# Nanobody mutations against a Fido domain-containing protein

The target is a Fido domain-containing protein from Alphaproteobacteria: MKPPVWVPLAAVFVIHDRQIARHGGGAGLRDRALLESGCSRPLNLWAYGSPSLEELSAAYAFGIVKAHAFIDGNKRTAFVTAITFLRLNDLVFRPDPVGGVQMMEGLAAGTVSEADFATWLQEGTTPLAS

The starting nanobody, numbered sequentially along its chain: QVQLQESGGGLVQAGGSLRLSCAASGNDLHLNPMGWYRQAPGKEREFVAAINYAGNSKYADSVKGRFTISRDNAKNTVYLQMNSLKPEDTAVYYCASLLYGYWGQGTQVTVSS

Modelled complex:
Amino acid sequence: MKPPVWVPLAAVFVIHDRQIARHGGGAGLRDRALLESGCSRPLNLWAYGSPSLEELSAAYAFGIVKAHAFIDGNKRTAFVTAITFLRLNDLVFRPDPVGGVQMMEGLAAGTVSEADFATWLQEGTTPLAS
Amino acid sequence: QVQLQESGGGLVQAGGSLRLSCAASGNDLHLNPMGWYRQAPGKEREFVAAINYAGNSKYADSVKGRFTISRDNAKNTVYLQMNSLKPEDTAVYYCASLLYGYWGQGTQVTVSS
Repeated sequence: MKPPVWVPLAAVFVIHDRQIARHGGGAGLRDRALLESGCSRPLNLWAYGSPSLEELSAAYAFGIVKAHAFIDGNKRTAFVTAITFLRLNDLVFRPDPVGGVQMMEGLAAGTVSEADFATWLQEGTTPLAS
Repeated sequence: QVQLQESGGGLVQAGGSLRLSCAASGNDLHLNPMGWYRQAPGKEREFVAAINYAGNSKYADSVKGRFTISRDNAKNTVYLQMNSLKPEDTAVYYCASLLYGYWGQGTQVTVSS
């Protein structure tokens, strides 16, 4: 089993900066420890078992959005981080901006479970052509 | 910023043992998963072992039963106990902070047949 390629925390900050620059909102980080905890969720799931790449991607999205560590852009950062994780692992998620907003809102509110989010990712993901 | 420094590598005969250490400085890493990777000449870097804060560990199949990863959170240090070493374990061993994406400089392990 090939180990996942992880998204380093520095890349999450770059993603967040880009989301604020592109879409607006207040820049800044409220709580670094909460962000670190959220970004550790996929690493911990991997250590406990054999999750799929989509389950690990969903763990990134869930961990970051629930940490709510940024002033603004938490949902957008969470989603783009999850999609970036898939791409680093040779999986491509279909463009789905409306669905992405709805699923991230549900994940943040608790009306979409992490498991449901992983299933949604799996339905929209294809291997990167070699 | 976090700095990782490996030590404990060296030359050992097949069947022998080594214990690698990875000392972390800078940010507190005891809450973060840590890993060991290795790279033999002409090969891609490969996963060896990982440990989370709670002490749960994961191993590559090639080292299960022979290697043990552990951590001392008070010292911000992670260890790799390597037993029953084989020539194919010869590599540069790297410590990594998986959350931050930081890597140590590497320590050479050479196992003679």

All structures and effects here are computed predictions, with no experimental confirmation.

## Trial 1: leucine in place of His30, threonine in place of Asn52

Substituting leucine at binder position 30 (CDR1) and threonine at 52 (CDR2) enhances predicted affinity. Neither residue at 30 makes lasting contact. Asn52 rests on the target's Ala47, whereas Thr52 meets its Asn44, and binder Asn56 loses a hydrogen bond to target Tyr48. These contacts do not clearly explain the gain. Both mutations enter the parent sequence, the best design so far.

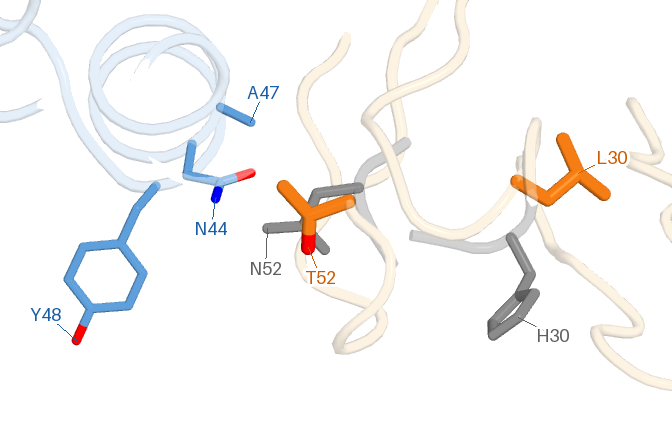
Thr52 and Leu30 with target Asn44, Ala47 and Tyr48, showing old side chains in gray, new ones in orange and target residues in blue. In every panel, a dashed line is a polar contact in that particular model; the text goes by what most predictions agree on, which may be fewer bonds.

## Trial 2: valine in place of Leu99

With valine at 99 in CDR3, the complex is predicted to form less readily. The backbone hydrogen bond to target Leu9 survives, but side-chain packing shifts from the target's Glu36 and Cys39 to its Ser40 and Leu43. Valine may be too short to fill leucine's place against this helix. Leu99 stays.

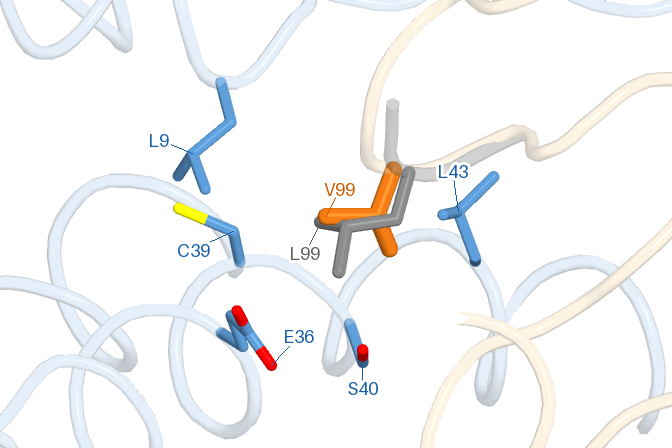
Valine in place of Leu99, with target Leu9, Glu36, Cys39, Ser40 and Leu43.

## Trial 3: aspartate in place of Ala54

The binder with aspartate at 54 in CDR2 should bind more avidly than the parent sequence. Alanine has no stable contact, while aspartate hydrogen-bonds to target Tyr48, whose hydroxyl is a natural partner for a carboxylate. Binder Thr52 also moves from Asn44 to Tyr48, and binder Asn56 gains a hydrogen bond to the target's Ala47 backbone. Asp54 is carried forward.

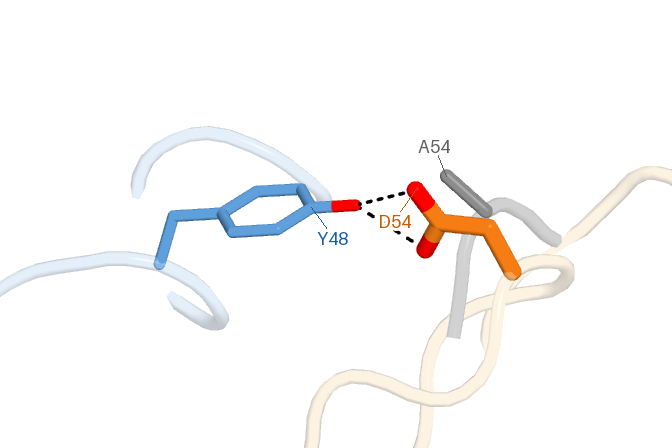
Aspartate in place of Ala54, with target Tyr48.

## Trial 4: methionine in place of Asn32

The methionine substitution at 32 in CDR1 reduces predicted affinity. Asparagine hydrogen-bonds to target Ser40; methionine instead lies against target Glu36, probably a poor partner for a nonpolar side chain. Binder Thr52 and Leu98 also lose contact with the target's Tyr48 and Trp6, respectively. Asn32 stays.

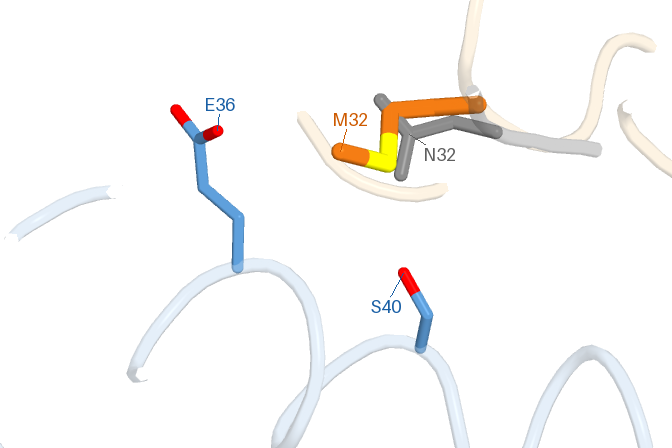
Methionine in place of Asn32, with target Glu36 and Ser40.

## Trial 5: alanine in place of Asp54, histidine in place of Leu98

With alanine at 54 and histidine at 98 in CDR3, the modelled complex forms far less readily. The contacts that Asp54 brought to the target's Tyr48 and Ala47 disappear. His98 touches target Trp6 and Leu43 as leucine does, but its polar ring may suit these hydrophobic neighbors less well. Its share of the loss is not isolated, and neither mutation is kept.

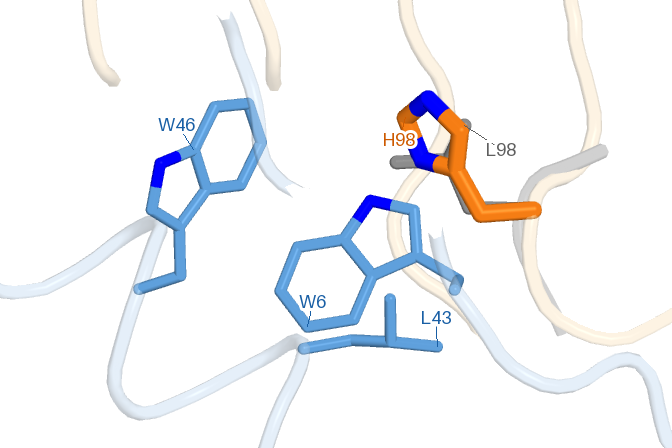
Histidine in place of Leu98, with target Trp6, Leu43 and Trp46.

## Trial 6: threonine in place of Asp28, threonine in place of Ser57

The binder with threonine at 28 (CDR1) and 57 (CDR2) should bind about as avidly as the parent sequence. Position 28 has no persistent contact before or after, and serine and threonine at 57 only graze target Ala47. The parent sequence is unchanged.

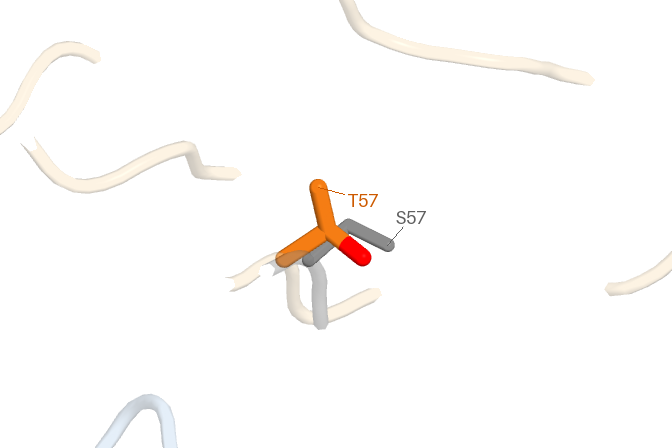
Threonine in place of Ser57, with no target residue near enough to draw.

## Trial 7: valine in place of Pro33, threonine in place of Asn56

Substituting valine at 33 (CDR1) and threonine at 56 (CDR2) enhances predicted affinity. Valine retains proline's hydrophobic contact with target Leu43. Threonine still leans on target Tyr48 but gives up asparagine's hydrogen bond to the Ala47 backbone. These branched side chains may fit more snugly, though no new contact explains the gain. Both join the parent sequence.

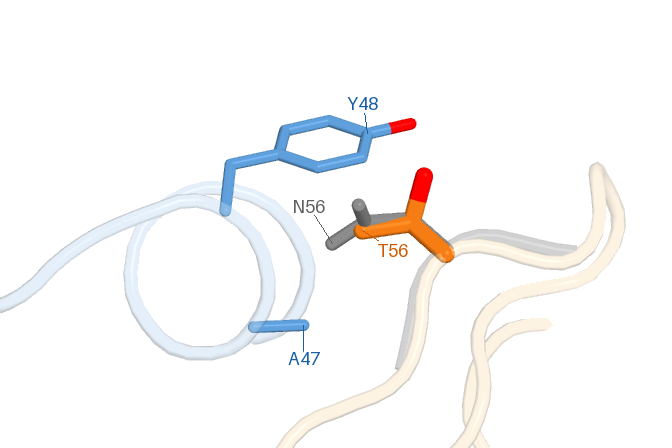
Threonine in place of Asn56, with target Ala47 and Tyr48.

## Trial 8: phenylalanine in place of Leu99, phenylalanine in place of Tyr100

With phenylalanine at both CDR3 positions, the complex is expected to form far less readily. Phe99 still lies along the target helix from Glu36 to Leu43, but the backbone hydrogen bond to target Leu9 is gone. Phe100 keeps tyrosine's contact with Leu9 and, lacking a hydroxyl, loses the hydrogen bond to Glu36.

Elsewhere, binder Asn32 switches from target Ser40 to Asn44, and binder Tyr37 and Leu98 release the target's Pro3 and Trp6. Either mutation could drive this rearrangement, and both are dropped.

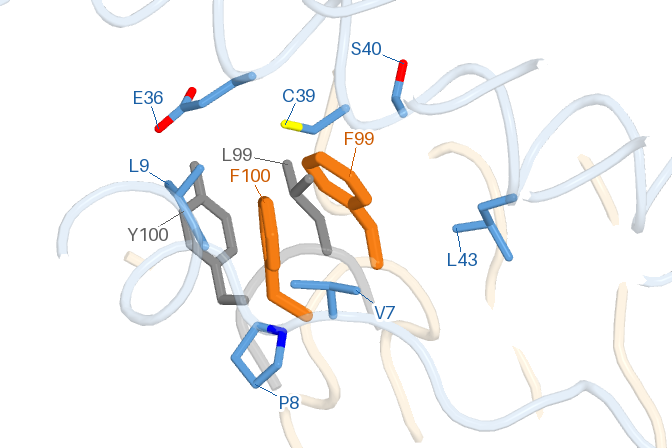
Phenylalanines at 99 and 100, with target Val7, Pro8, Leu9, Glu36, Cys39, Ser40 and Leu43.

## Trial 9: asparagine in place of Lys58

The binder with asparagine at 58 in CDR2 should bind far less avidly than the parent sequence. Lysine lies across target Trp46 and Ala47 and hydrogen-bonds to the backbone of Trp46 and Gly49, where a helix gives way to a loop. Asparagine probably cannot reach that far, and the variant has no reliably predicted placement on the target. Lys58 stays.

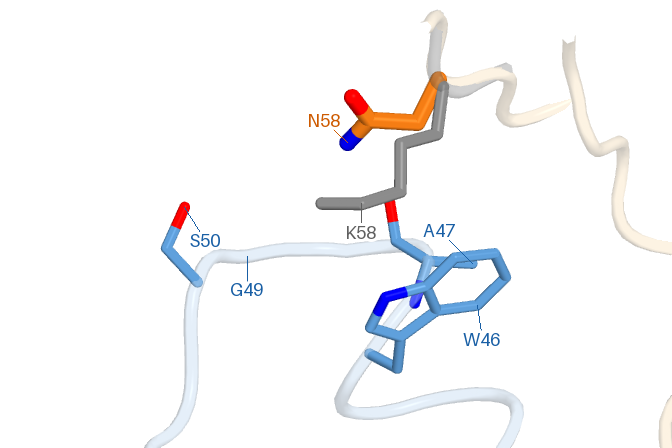
Asparagine in place of Lys58, overlaid on the parent sequence's pose, with target Trp46, Ala47, Gly49 and Ser50.

## Trial 10: threonine in place of Ser57

On its own, the threonine substitution at 57 is roughly neutral for predicted affinity. Either side chain merely brushes target Ala47, so the added methyl group seems to have little to grip. Ser57 stays.

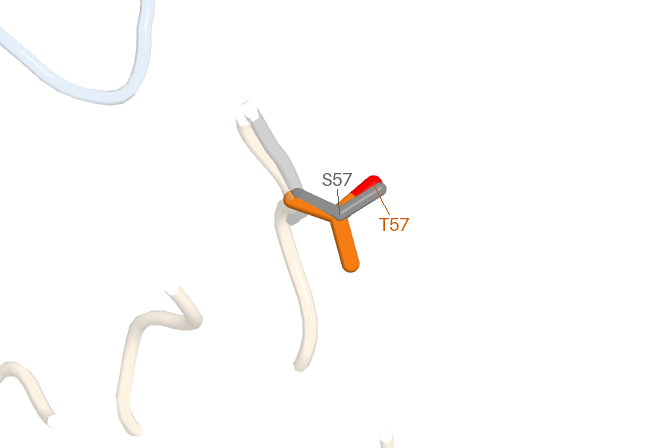
Threonine in place of Ser57, with no target residue within drawing range.

## Trial 11: threonine in place of Asp28, asparagine in place of Gly101

With threonine at 28 and asparagine at 101 in CDR3, the modelled complex forms about as readily. Position 28 again makes no lasting contact. Asn101 rests against Pro8 in a target loop that glycine only skims, but the added contact brings no evident benefit. Neither mutation is kept.

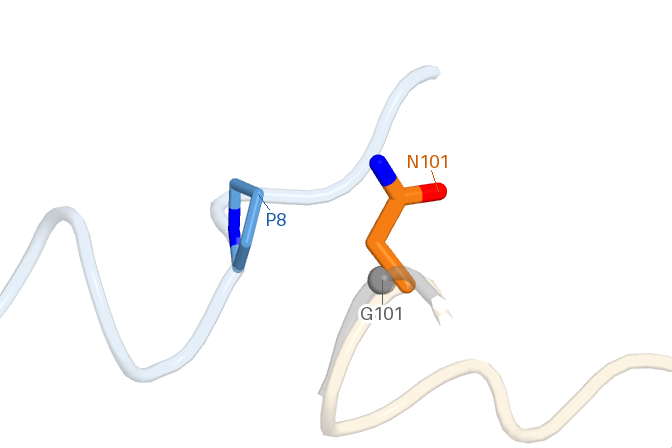
Asparagine in place of Gly101, with target Pro8.

## Trial 12: proline in place of Val33, isoleucine in place of Thr52

The binder with proline at 33 and isoleucine at 52 should bind about as avidly as the parent sequence. Pro33 adds target Ser40 to valine's contact with Leu43, and the larger Ile52 reaches target Asn44 and Ala47 as well as Tyr48. However, binder Asn32 loses its hydrogen bond to Ser40, and binder Leu98 and Leu99 release the target's Trp6 and Leu43. Gains and losses may cancel, and the parent sequence stands.

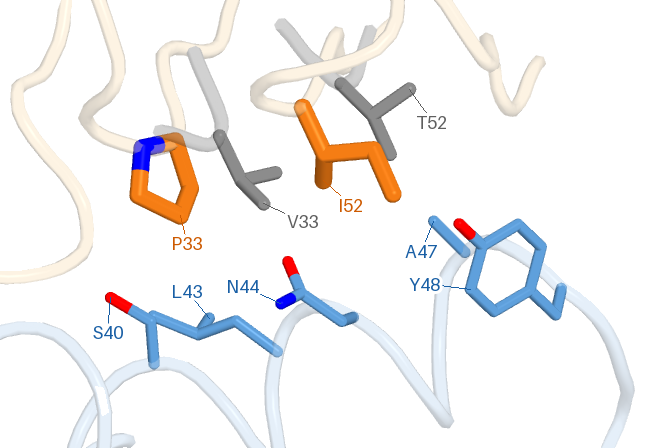
Ile52 and Pro33, with target Ser40, Leu43, Asn44, Ala47 and Tyr48.

## Trial 13: tryptophan in place of Asp54

The tryptophan substitution at 54 reduces predicted affinity. Aspartate's hydrogen bond to target Tyr48 vanishes, the large ring finds no stable contact, and binder Asn32 loses its bond to target Ser40. Since alanine also falls short here, a hydrogen-bond acceptor appears to matter more than bulk. Asp54 stays.

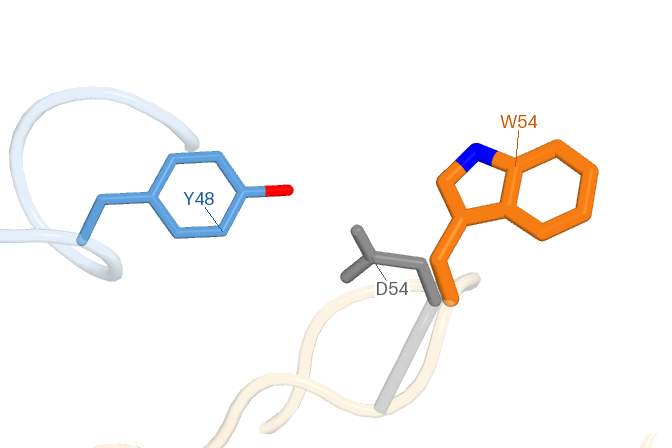
Tryptophan in place of Asp54, with target Tyr48.

## Trial 14: serine in place of Asn32, proline in place of Lys58

With serine at 32 and proline at 58, the complex is predicted to form far less readily. The binder docks differently: position 32 leaves target Ser40 and just grazes Val14, while position 58 leaves the target's Trp46, Ala47 and Gly49 for Ala10. Proline cannot donate lysine's hydrogen bonds, although serine may share the blame. Neither is kept.

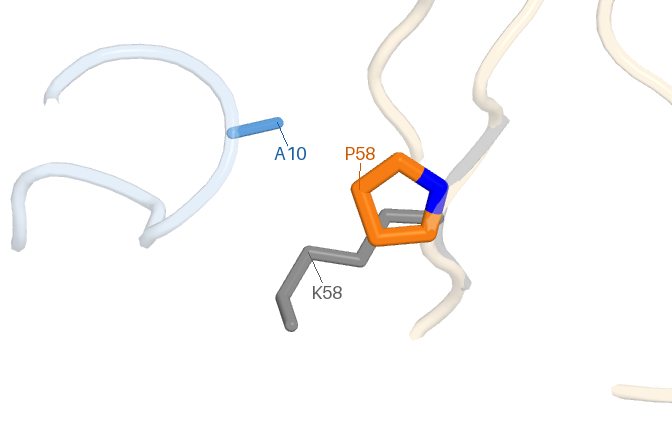
Proline in place of Lys58, with target Ala10 and the old binder overlaid on the new pose.

## Trial 15: tyrosine in place of Lys58

The binder with tyrosine at 58 should bind far less avidly than the parent sequence. The pose changes again, with Tyr58 against target Ala10 and lysine's contacts around Trp46 lost. Tyrosine is large and can donate a hydrogen bond, so lysine's combination of reach, flexibility and a charged tip seems to be what counts. Lys58 stays.

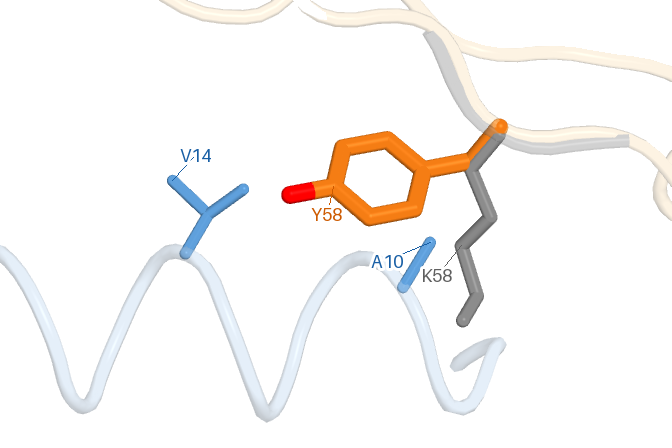
Tyrosine in place of Lys58, with target Ala10 and Val14 and the old binder overlaid on the new pose.

## The final design

The best design comes from trial 7 and carries Leu30, Val33, Thr52, Asp54 and Thr56. It is predicted to bind far better than the starting nanobody, with a confidently modelled interface.

Its sequence is: QVQLQESGGGLVQAGGSLRLSCAASGNDLLLNVMGWYRQAPGKEREFVAAITYDGTSKYADSVKGRFTISRDNAKNTVYLQMNSLKPEDTAVYYCASLLYGYWGQGTQVTVSS

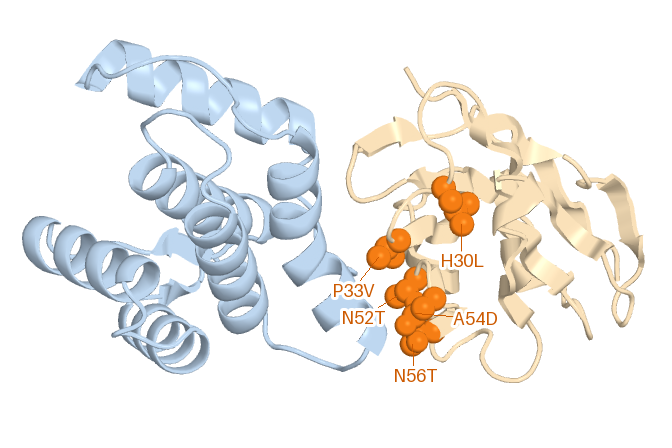
The final complex, with the target pale blue, the binder pale orange and side chains that differ from the start as orange spheres.

## What this target wants from a binder

In CDR2, the predictions favor lysine at 58, bonded to the backbone of target Trp46 and Gly49. They also favor aspartate at 54 to hydrogen-bond with target Tyr48, flanked by threonines at 52 and 56 that lie against the same residue.

In CDR3, they favor leucine at 98 against target Trp6 and Leu43, leucine at 99 along the helix with its backbone bonded to target Leu9, and tyrosine at 100 bonded to target Glu36. The evidence for 98 and 100 comes only from paired mutations.

In CDR1, they favor asparagine at 32 for target Ser40 and a compact nonpolar residue at 33 for target Leu43. Binder Tyr37, Phe47 and Ala50 cover the target's Pro3 and Trp46 but remain untested.

The predictions argue most strongly against replacing Lys58, and also against valine at 99, phenylalanines at 99 and 100 together, methionine at 32, and alanine or tryptophan at 54. The mutations tried at binder positions 28, 57 and 101 offer little.